# Designing a minibinder for an Acinetobacter baumannii glycosyltransferase 2-like domain-containing protein

Target sequence: MFSVLSSIYHKEQPEHFNTCMESIWDNQTLKPTEIVLIEDGPLTPELDQVIAQWQKKLGNVLRVTKLEKNVGTGKAKNIGLQECNYDIVSIVDTDDIYVPERFENRLNFYNKILKFLLLEDKFLNLLRILEIR

Starting binder: MTLREQLKEKGFSEEEIRRVVSLLKQLREALKNGGSTADWDVDDYMLLDDVLTSKPFQQFMKEKYGIPLNLEPDPHHMIIKIIQ

Structure prediction before any mutation:
Amino acid sequence: MFSVLSSIYHKEQPEHFNTCMESIWDNQTLKPTEIVLIEDGPLTPELDQVIAQWQKKLGNVLRVTKLEKNVGTGKAKNIGLQECNYDIVSIVDTDDIYVPERFENRLNFYNKILKFLLLEDKFLNLLRILEIR
Amino acid sequence: MTLREQLKEKGFSEEEIRRVVSLLKQLREALKNGGSTADWDVDDYMLLDDVLTSKPFQQFMKEKYGIPLNLEPDPHHMIIKIIQ
Repeated sequence: MFSVLSSIYHKEQPEHFNTCMESIWDNQTLKPTEIVLIEDGPLTPELDQVIAQWQKKLGNVLRVTKLEKNVGTGKAKNIGLQECNYDIVSIVDTDDIYVPERFENRLNFYNKILKFLLLEDKFLNLLRILEIR
Repeated sequence: MTLREQLKEKGFSEEEIRRVVSLLKQLREALKNGGSTADWDVDDYMLLDDVLTSKPFQQFMKEKYGIPLNLEPDPHHMIIKIIQ
């Protein structure tokens, strides 16, 4: 189970947002459990309409939080991280297109990383190799 | 070339590599002892993801520890937020 987190602001193009949403939902081999979308300030009527269409399609999967003013993508995403219900979070930019196996492959990758982090001797060896020398 | 040197050649600064070491320690502590990483800034999560998914890191994990990560290069991020 995992969350998608994204933010959007008024300059985003409705067609780009729609194509992004298709790529992270319809086309994925592994669908997200929830999508948290932060509206980073007021949007255009066209974006509001496309978002409303996706909310109708996805129901409770798509969760939208509206900020009163633009705070920038970093702060908007930090706010959205606090609203994600799952430990694993995919950060998605609304102007990108994601390959169908993206979430499945990334989850498999991180499951291996999490297991490695608990292998104490190997983990400590990795830290020593990475530290300044 | 060491892993550190390969990461620098890939464009990660000394400061970024030190930051990743700190983030990895914190992430392991959260996993092991039930703590949290929820207070991390998004940029720190993204830096950690950039290093862990880099080709030098994946190659090192396979060669040194026999752990094939097998992730194709991808400019998009996935993160680990809270550990419990």

All structures and binding outcomes here are computer predictions, not laboratory measurements.

## L69W

What does L69W do to the starting binder, which serves as the first baseline?

This candidate is expected to be a weaker binder, and the baseline stays. Position 69 lies in a binder loop, where leucine and tryptophan both rest against the target's F109, K112 and I113. The bulky ring finds no new partner and may fit this spot less well. Elsewhere, binder M78 gains the target's F103, while binder I80 loses the target's I88.

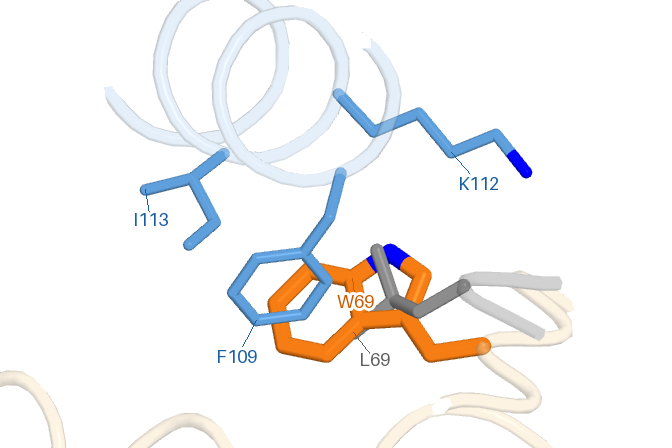
L69W beside the target's F109, K112 and I113, with the old side chain gray, the new one orange and target residues blue. Each close-up shows one of several predicted models, with close polar atoms joined by dashes; the text follows the consensus of the predictions, so the two can differ.

## K64R

How does K64R, in the binder's fourth helix, compare with the baseline?

It is predicted to be harmless, with no gain, and is not kept. Lysine only grazes the target's N125 and I129. Arginine keeps the positive charge and forms a hydrogen bond with N125, which apparently adds little.

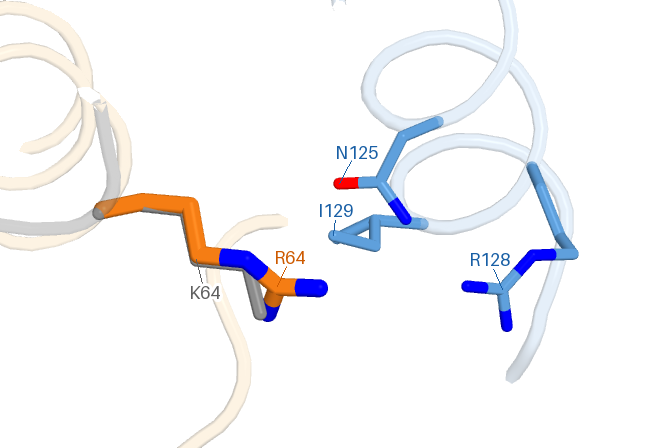
K64R with the target's N125, R128 and I129.

## V21L and I67F

What comes of enlarging two hydrophobic side chains with V21L and I67F?

The candidate is expected to bind about as well as the baseline, which stands. In the binder's second helix, L21 adds the target's L127 to valine's contacts with L130 and E131. In a loop, F67 adds the target's K112 to isoleucine's contact with F116. Binder Y65 and P68, however, lose hydrogen bonds to the target's K122 and K112, respectively, so gains and losses may cancel.

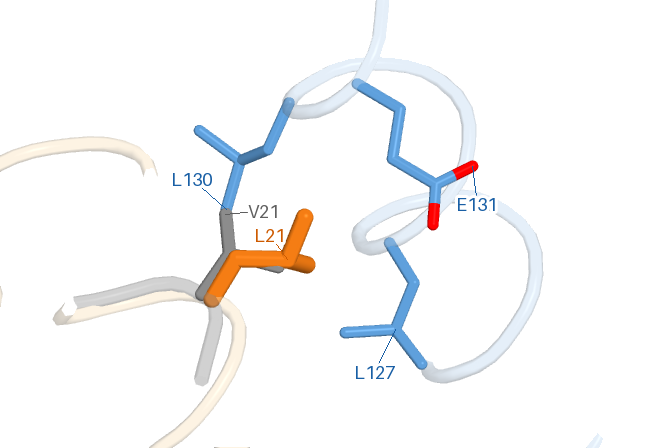
V21L with the target's L127, L130 and E131.

## E14A and K32Q

What happens when E14A and K32Q remove charges from the second helix?

The pair is predicted to be harmless but no help, and is left behind. Binder E14 has no lasting contact, and alanine just brushes the target's I132. Binder K32 forms a salt bridge with the target's E120, whereas glutamine only skims L118. That bridge seems dispensable, perhaps because binder R28 also pairs with E120.

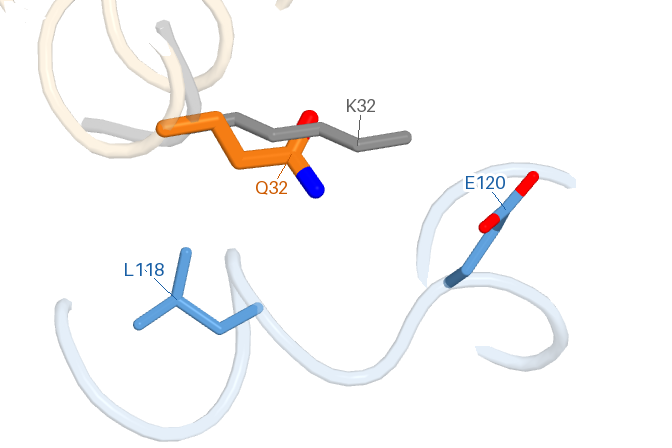
K32Q with the target's L118 and E120.

## K25E

Does the charge reversal K25E, also in the second helix, change anything?

Predicted binding stays about level, so the baseline keeps its lysine. Both side chains lie against the target's L127, but a salt bridge with the target's E131 gives way to neighbouring negative charges. Water may screen the repulsion this near the end of the target chain.

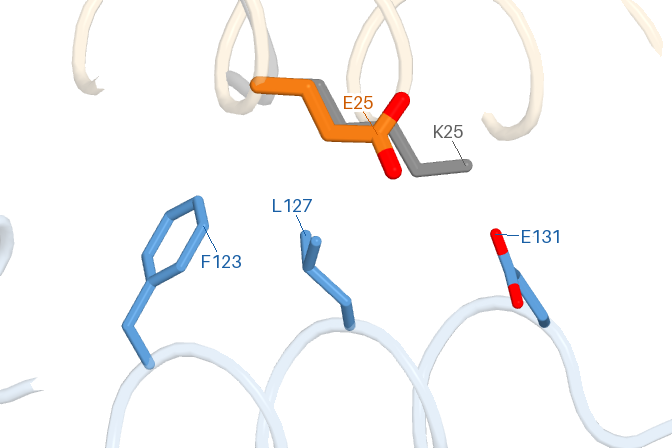
K25E with the target's F123, L127 and E131.

## A38S

What is the effect of adding a hydroxyl group with A38S?

This loop replacement is predicted to be harmless, without benefit, and is not adopted. Alanine and serine both hydrogen-bond to the target's Q82 through their backbone, so the hydroxyl contributes nothing new at the interface.

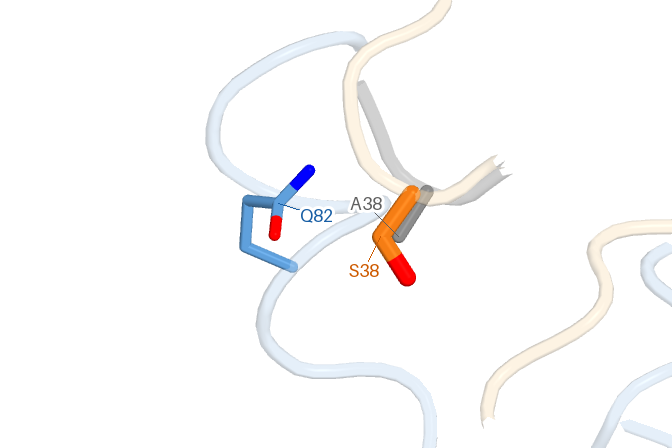
A38S with the target's Q82.

## W40N and H77G

How does the binder fare with W40N and H77G?

It is expected to be a much weaker binder, and both replacements are dropped. In a binder loop, tryptophan hardly reaches the target's N78, while asparagine settles against it. In the binder's strand, glycine keeps the backbone pairing with the target's I91 and adds a backbone hydrogen bond to R102, but loses histidine's packing against I91.

Glycine's flexibility may loosen the strand, or the missing tryptophan may have supported the binder's fold. Neither replacement is tested alone, so the cause is uncertain.

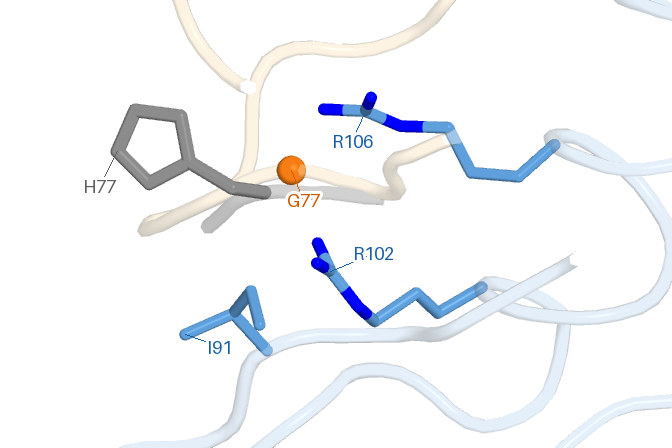
H77G with the target's I91, R102 and R106.

## L24K and V42A

What follows from L24K in the second helix together with V42A in the third?

The combination is predicted to be very harmful, and the baseline remains. Binder L24 sits against the target's hydrophobic F123 and L127, whereas lysine holds only F123. Alanine at 42 keeps the backbone hydrogen bond to the target's N78 but gives up valine's packing on K77, N78 and L81. Binder A38 and D41 also lose hydrogen bonds to the target's Q82 and N78.

A charge on a greasy patch is a plausible cause, as is the small size of alanine, but their shares cannot be separated.

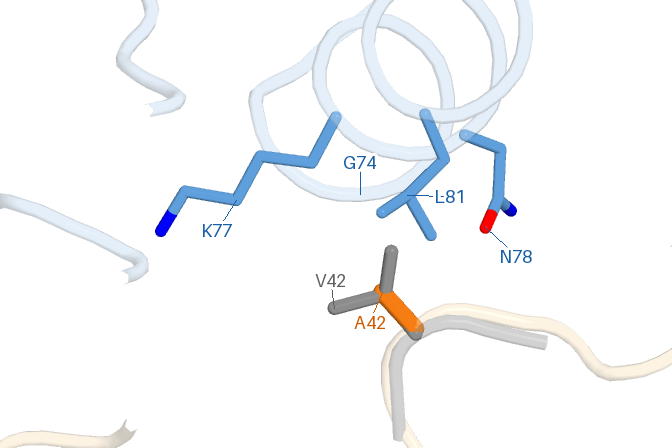
V42A with the target's G74, K77, N78 and L81.

## L69Q and H77D

Where do the polar replacements L69Q and H77D leave the design?

They give what is expected to be a weaker binder, so neither is retained. Glutamine at 69 still touches the target's F109 but loses K112 and I113. Aspartate at 77 keeps the strand pairing with the target's I91, no longer packs against it, and forms salt bridges with R102 and R106. Those bridges look attractive, yet may not make up for the lost hydrophobic packing. Either replacement could be responsible.

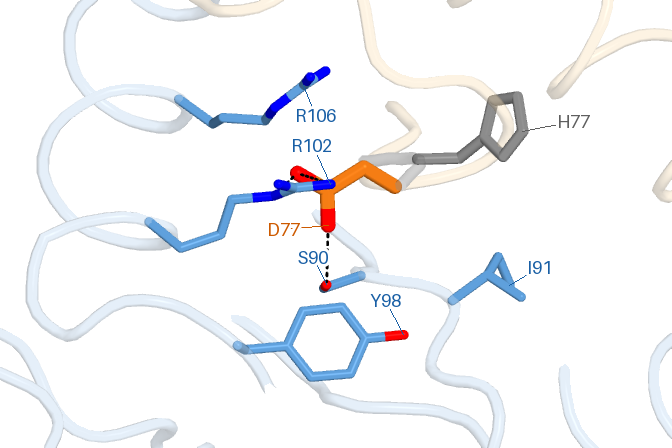
H77D with the target's S90, I91, Y98, R102 and R106.

## V21W and L69M

How do V21W and L69M perform together?

This pair is predicted to be harmful and is discarded. Tryptophan at 21 keeps the target's L130 and trades E131 for L127 and I132, while binder K25 loses its bridge to E131. Methionine at 69 meets the same target residues as leucine: F109, K112 and I113.

The contacts give no clear explanation. Every candidate that replaces L69 has a weaker prediction, which suggests that leucine's shape suits the site, though only L69W isolates the position.

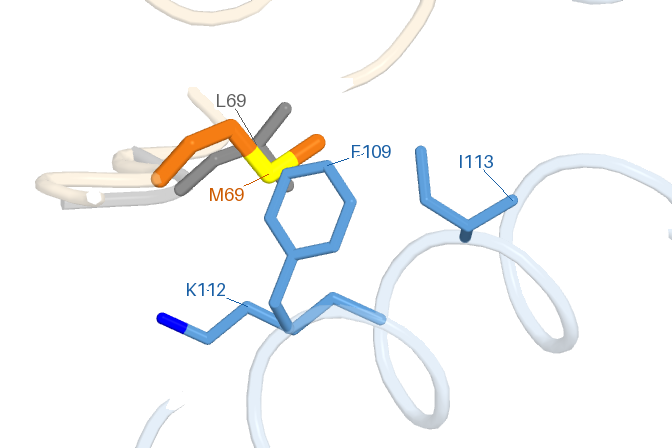
L69M with the target's F109, K112 and I113.

## F60H

What does F60H, a more polar ring in the fourth helix, do?

It is predicted to be harmless, though no improvement, and the baseline is unchanged. Phenylalanine covers the target's L126 and I129, and histidine only I129. The loss may be tolerated because binder F57 and Y65 also lie against L126.

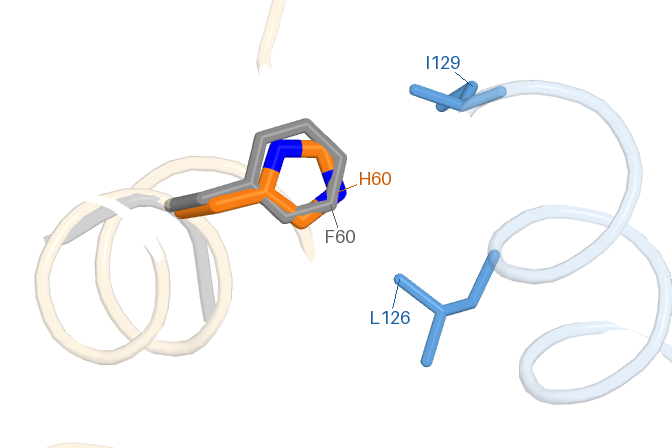
F60H with the target's L126 and I129.

## V21Y

How does an aromatic side chain at 21 behave when V21Y is made alone?

The candidate is expected to be neither a stronger nor a weaker binder, so valine stays. Tyrosine adds the target's L127 to the existing contacts with L130 and E131, while binder K25 loses its salt bridge to E131. As with leucine here, reaching L127 brings no net predicted gain.

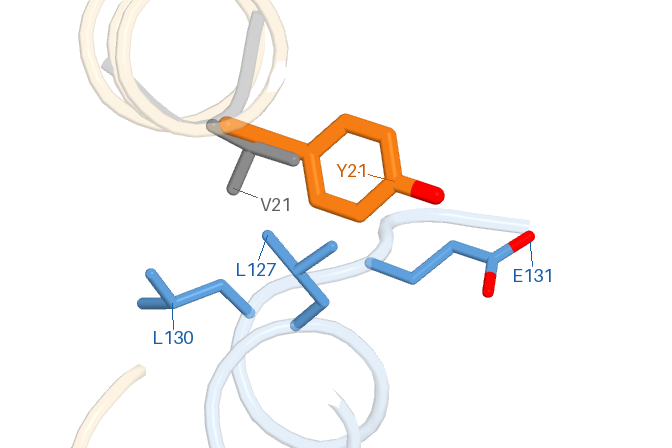
V21Y with the target's L127, L130 and E131.

## Y65F and M78K

What results from Y65F in the fourth helix and M78K in the strand?

Together they are predicted to be harmless, without any advantage, and are not carried forward. Phenylalanine at 65 stays against the target's F116, K122 and L126 but loses tyrosine's hydrogen bonds to N125 and the backbone of K122 and L126. Binder M78 nestles among the target's F2, I88, S90, R106, L107 and Y110, whereas lysine makes only glancing contact with I91, R102 and R106.

Losing so much hydrophobic packing would normally be costly, and the contacts do not explain why the prediction holds.

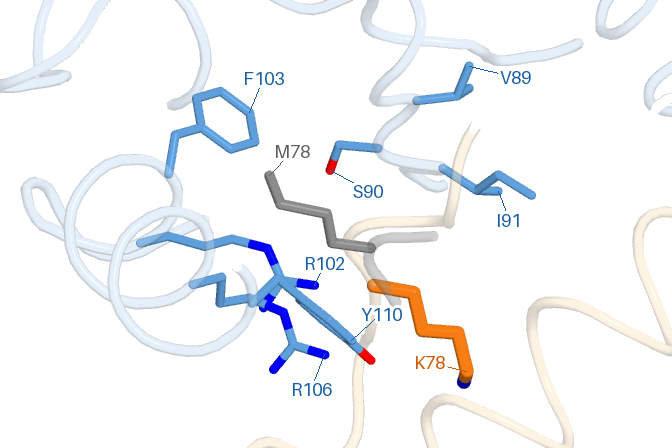
M78K with the target's V89, S90, I91, R102, F103, R106 and Y110.

## L31F

Does L31F, in the second helix, shift the prediction?

Hardly: it is predicted to be harmless, and the baseline keeps leucine. The ring retains the target's L114 and exchanges L117 for L118, which looks like an even trade between hydrophobic partners.

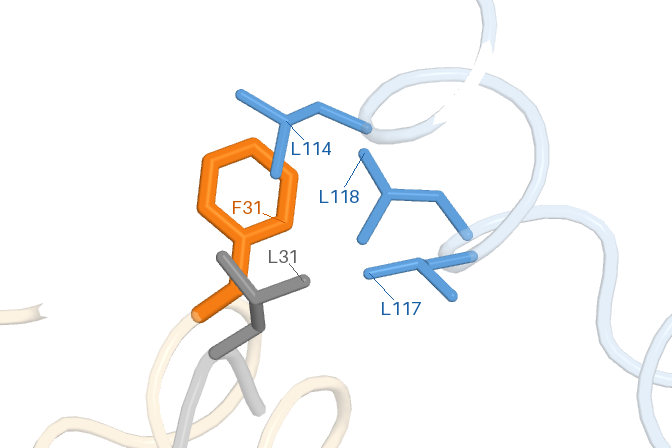
L31F with the target's L114, L117 and L118.

## K25H

What about K25H, which puts a mostly uncharged ring at this position?

This candidate is expected to bind much like the baseline and does not displace it. Lysine's packing on the target's L127 and bridge to E131 are gone, leaving histidine in faint contact with F123 and L127. Together with K25E, this suggests that position 25 contributes little.

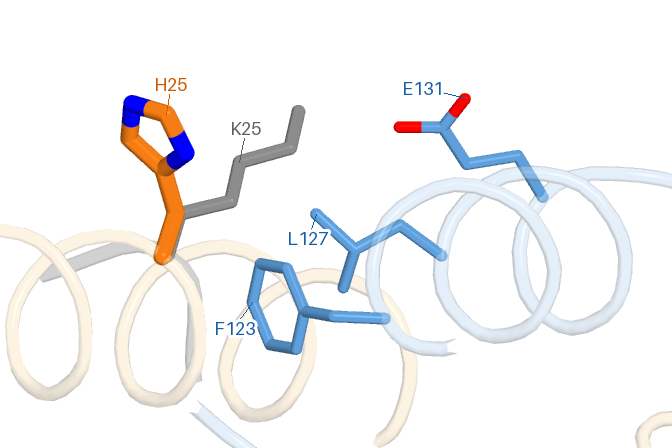
K25H with the target's F123, L127 and E131.

## D41E

What does lengthening an acidic loop residue with D41E do?

The replacement is predicted to be harmless but unhelpful, and is set aside. Aspartate hydrogen-bonds to the target's N78, while glutamate scarcely meets it. That bond appears to be optional.

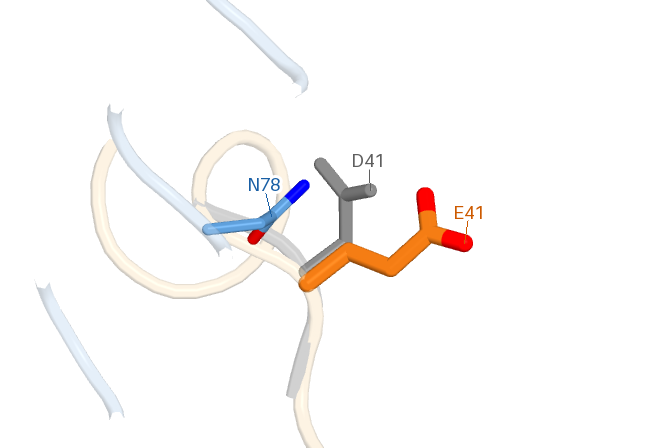
D41E with the target's N78.

## V42L

How does V42L, in the third helix, turn out?

It is expected to be a stronger binder and becomes the new baseline. Leucine keeps the backbone hydrogen bond to the target's N78, though valine's packing on K77, N78 and L81 does not persist in this model. Binder D41 and K81 also lose hydrogen bonds to the target's N78 and L81.

The contacts therefore do not account for the gain. Leucine favors helices more than valine does and may steady this one. Alanine favors helices too, but it is much smaller and was tested only alongside L24K.

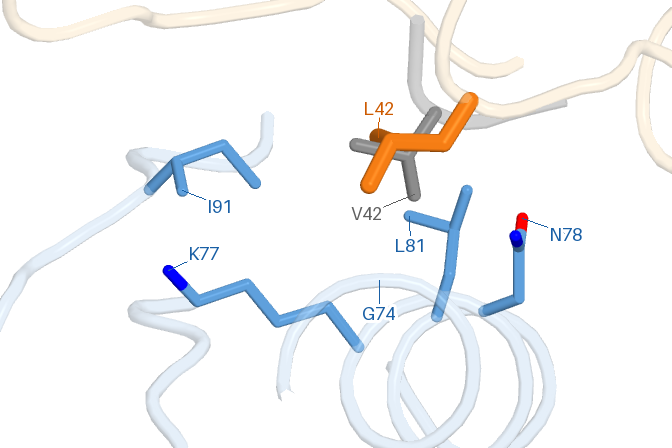
V42L with the target's G74, K77, N78, L81 and I91.

## L52Y

With L42 in place, what does L52Y do in the same helix?

It is predicted to be harmless, with no further gain, so the baseline holds. Leucine rests on the target's F109 and Y110, and tyrosine also reaches I113. The patch seems to have room for a ring without needing one.

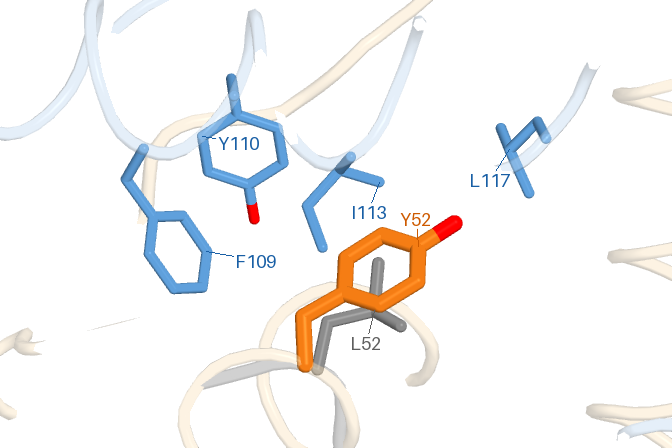
L52Y with the target's F109, Y110, I113 and L117.

## T53I and I79V

What is the result of T53I in the third helix with I79V in the strand?

The pair is predicted to be helpful, and both replacements join the baseline. Like threonine, isoleucine at 53 lies against the target's F109, but its fully hydrophobic side chain may suit the aromatic ring better. Valine at 79 keeps the backbone pairing and packing with the target's V89, while losing isoleucine's contact with L81. Neither is tested alone, so the credit belongs to the pair.

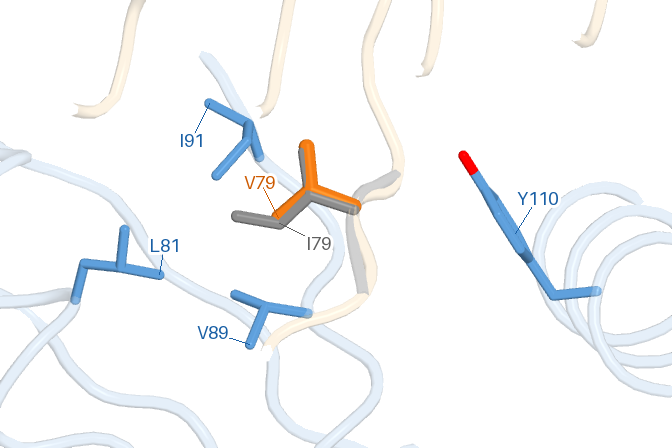
I79V with the target's L81, V89, I91 and Y110.

## The design with V42L, T53I and I79V

Which design comes out best?

The one carrying these three replacements is expected to be a stronger binder than the starting design, and its interface is modelled with confidence. In this model, binder L42 does touch the target's K77.

Final sequence: MTLREQLKEKGFSEEEIRRVVSLLKQLREALKNGGSTADWDLDDYMLLDDVLISKPFQQFMKEKYGIPLNLEPDPHHMVIKIIQ

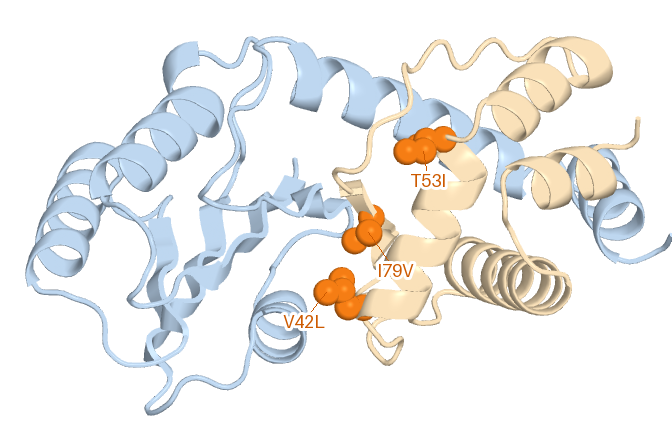
The final complex, with the target pale blue, the binder pale orange and the side chains that differ from the start as orange spheres.

## What does this target want from a binder?

The predictions favor hydrophobic cover for the target's helices from F109 to L130. Binder L52, I53 and L69 gather around the target's F109, binder L24, L27 and L31 cover its L114, L117, F123 and L127, and the fourth helix meets its F116 and L126. Leucine is the best-supported choice at 69, and also at 42, beside the target's K77 and N78.

The models also rely on a binder strand whose backbone, at H77, V79 and K81, pairs with the target's I91, V89 and D87. Valine at 79 is favored in combination with isoleucine at 53. Binder R28, D49 and D74 supply salt bridges to the target's E120, R106 and R102, though none is tested by replacement.

The predictions argue against tryptophan at 69 and, less firmly, glutamine or methionine there. The largest predicted losses come from L24K with V42A and from W40N with H77G, so the cautious course is to keep binder L24, W40 and H77 and avoid shrinking position 42. Polar contacts from binder positions 25, 32, 41 and 64 appear to matter little, and extra bulk at 21, 31 or 52 brings no predicted benefit.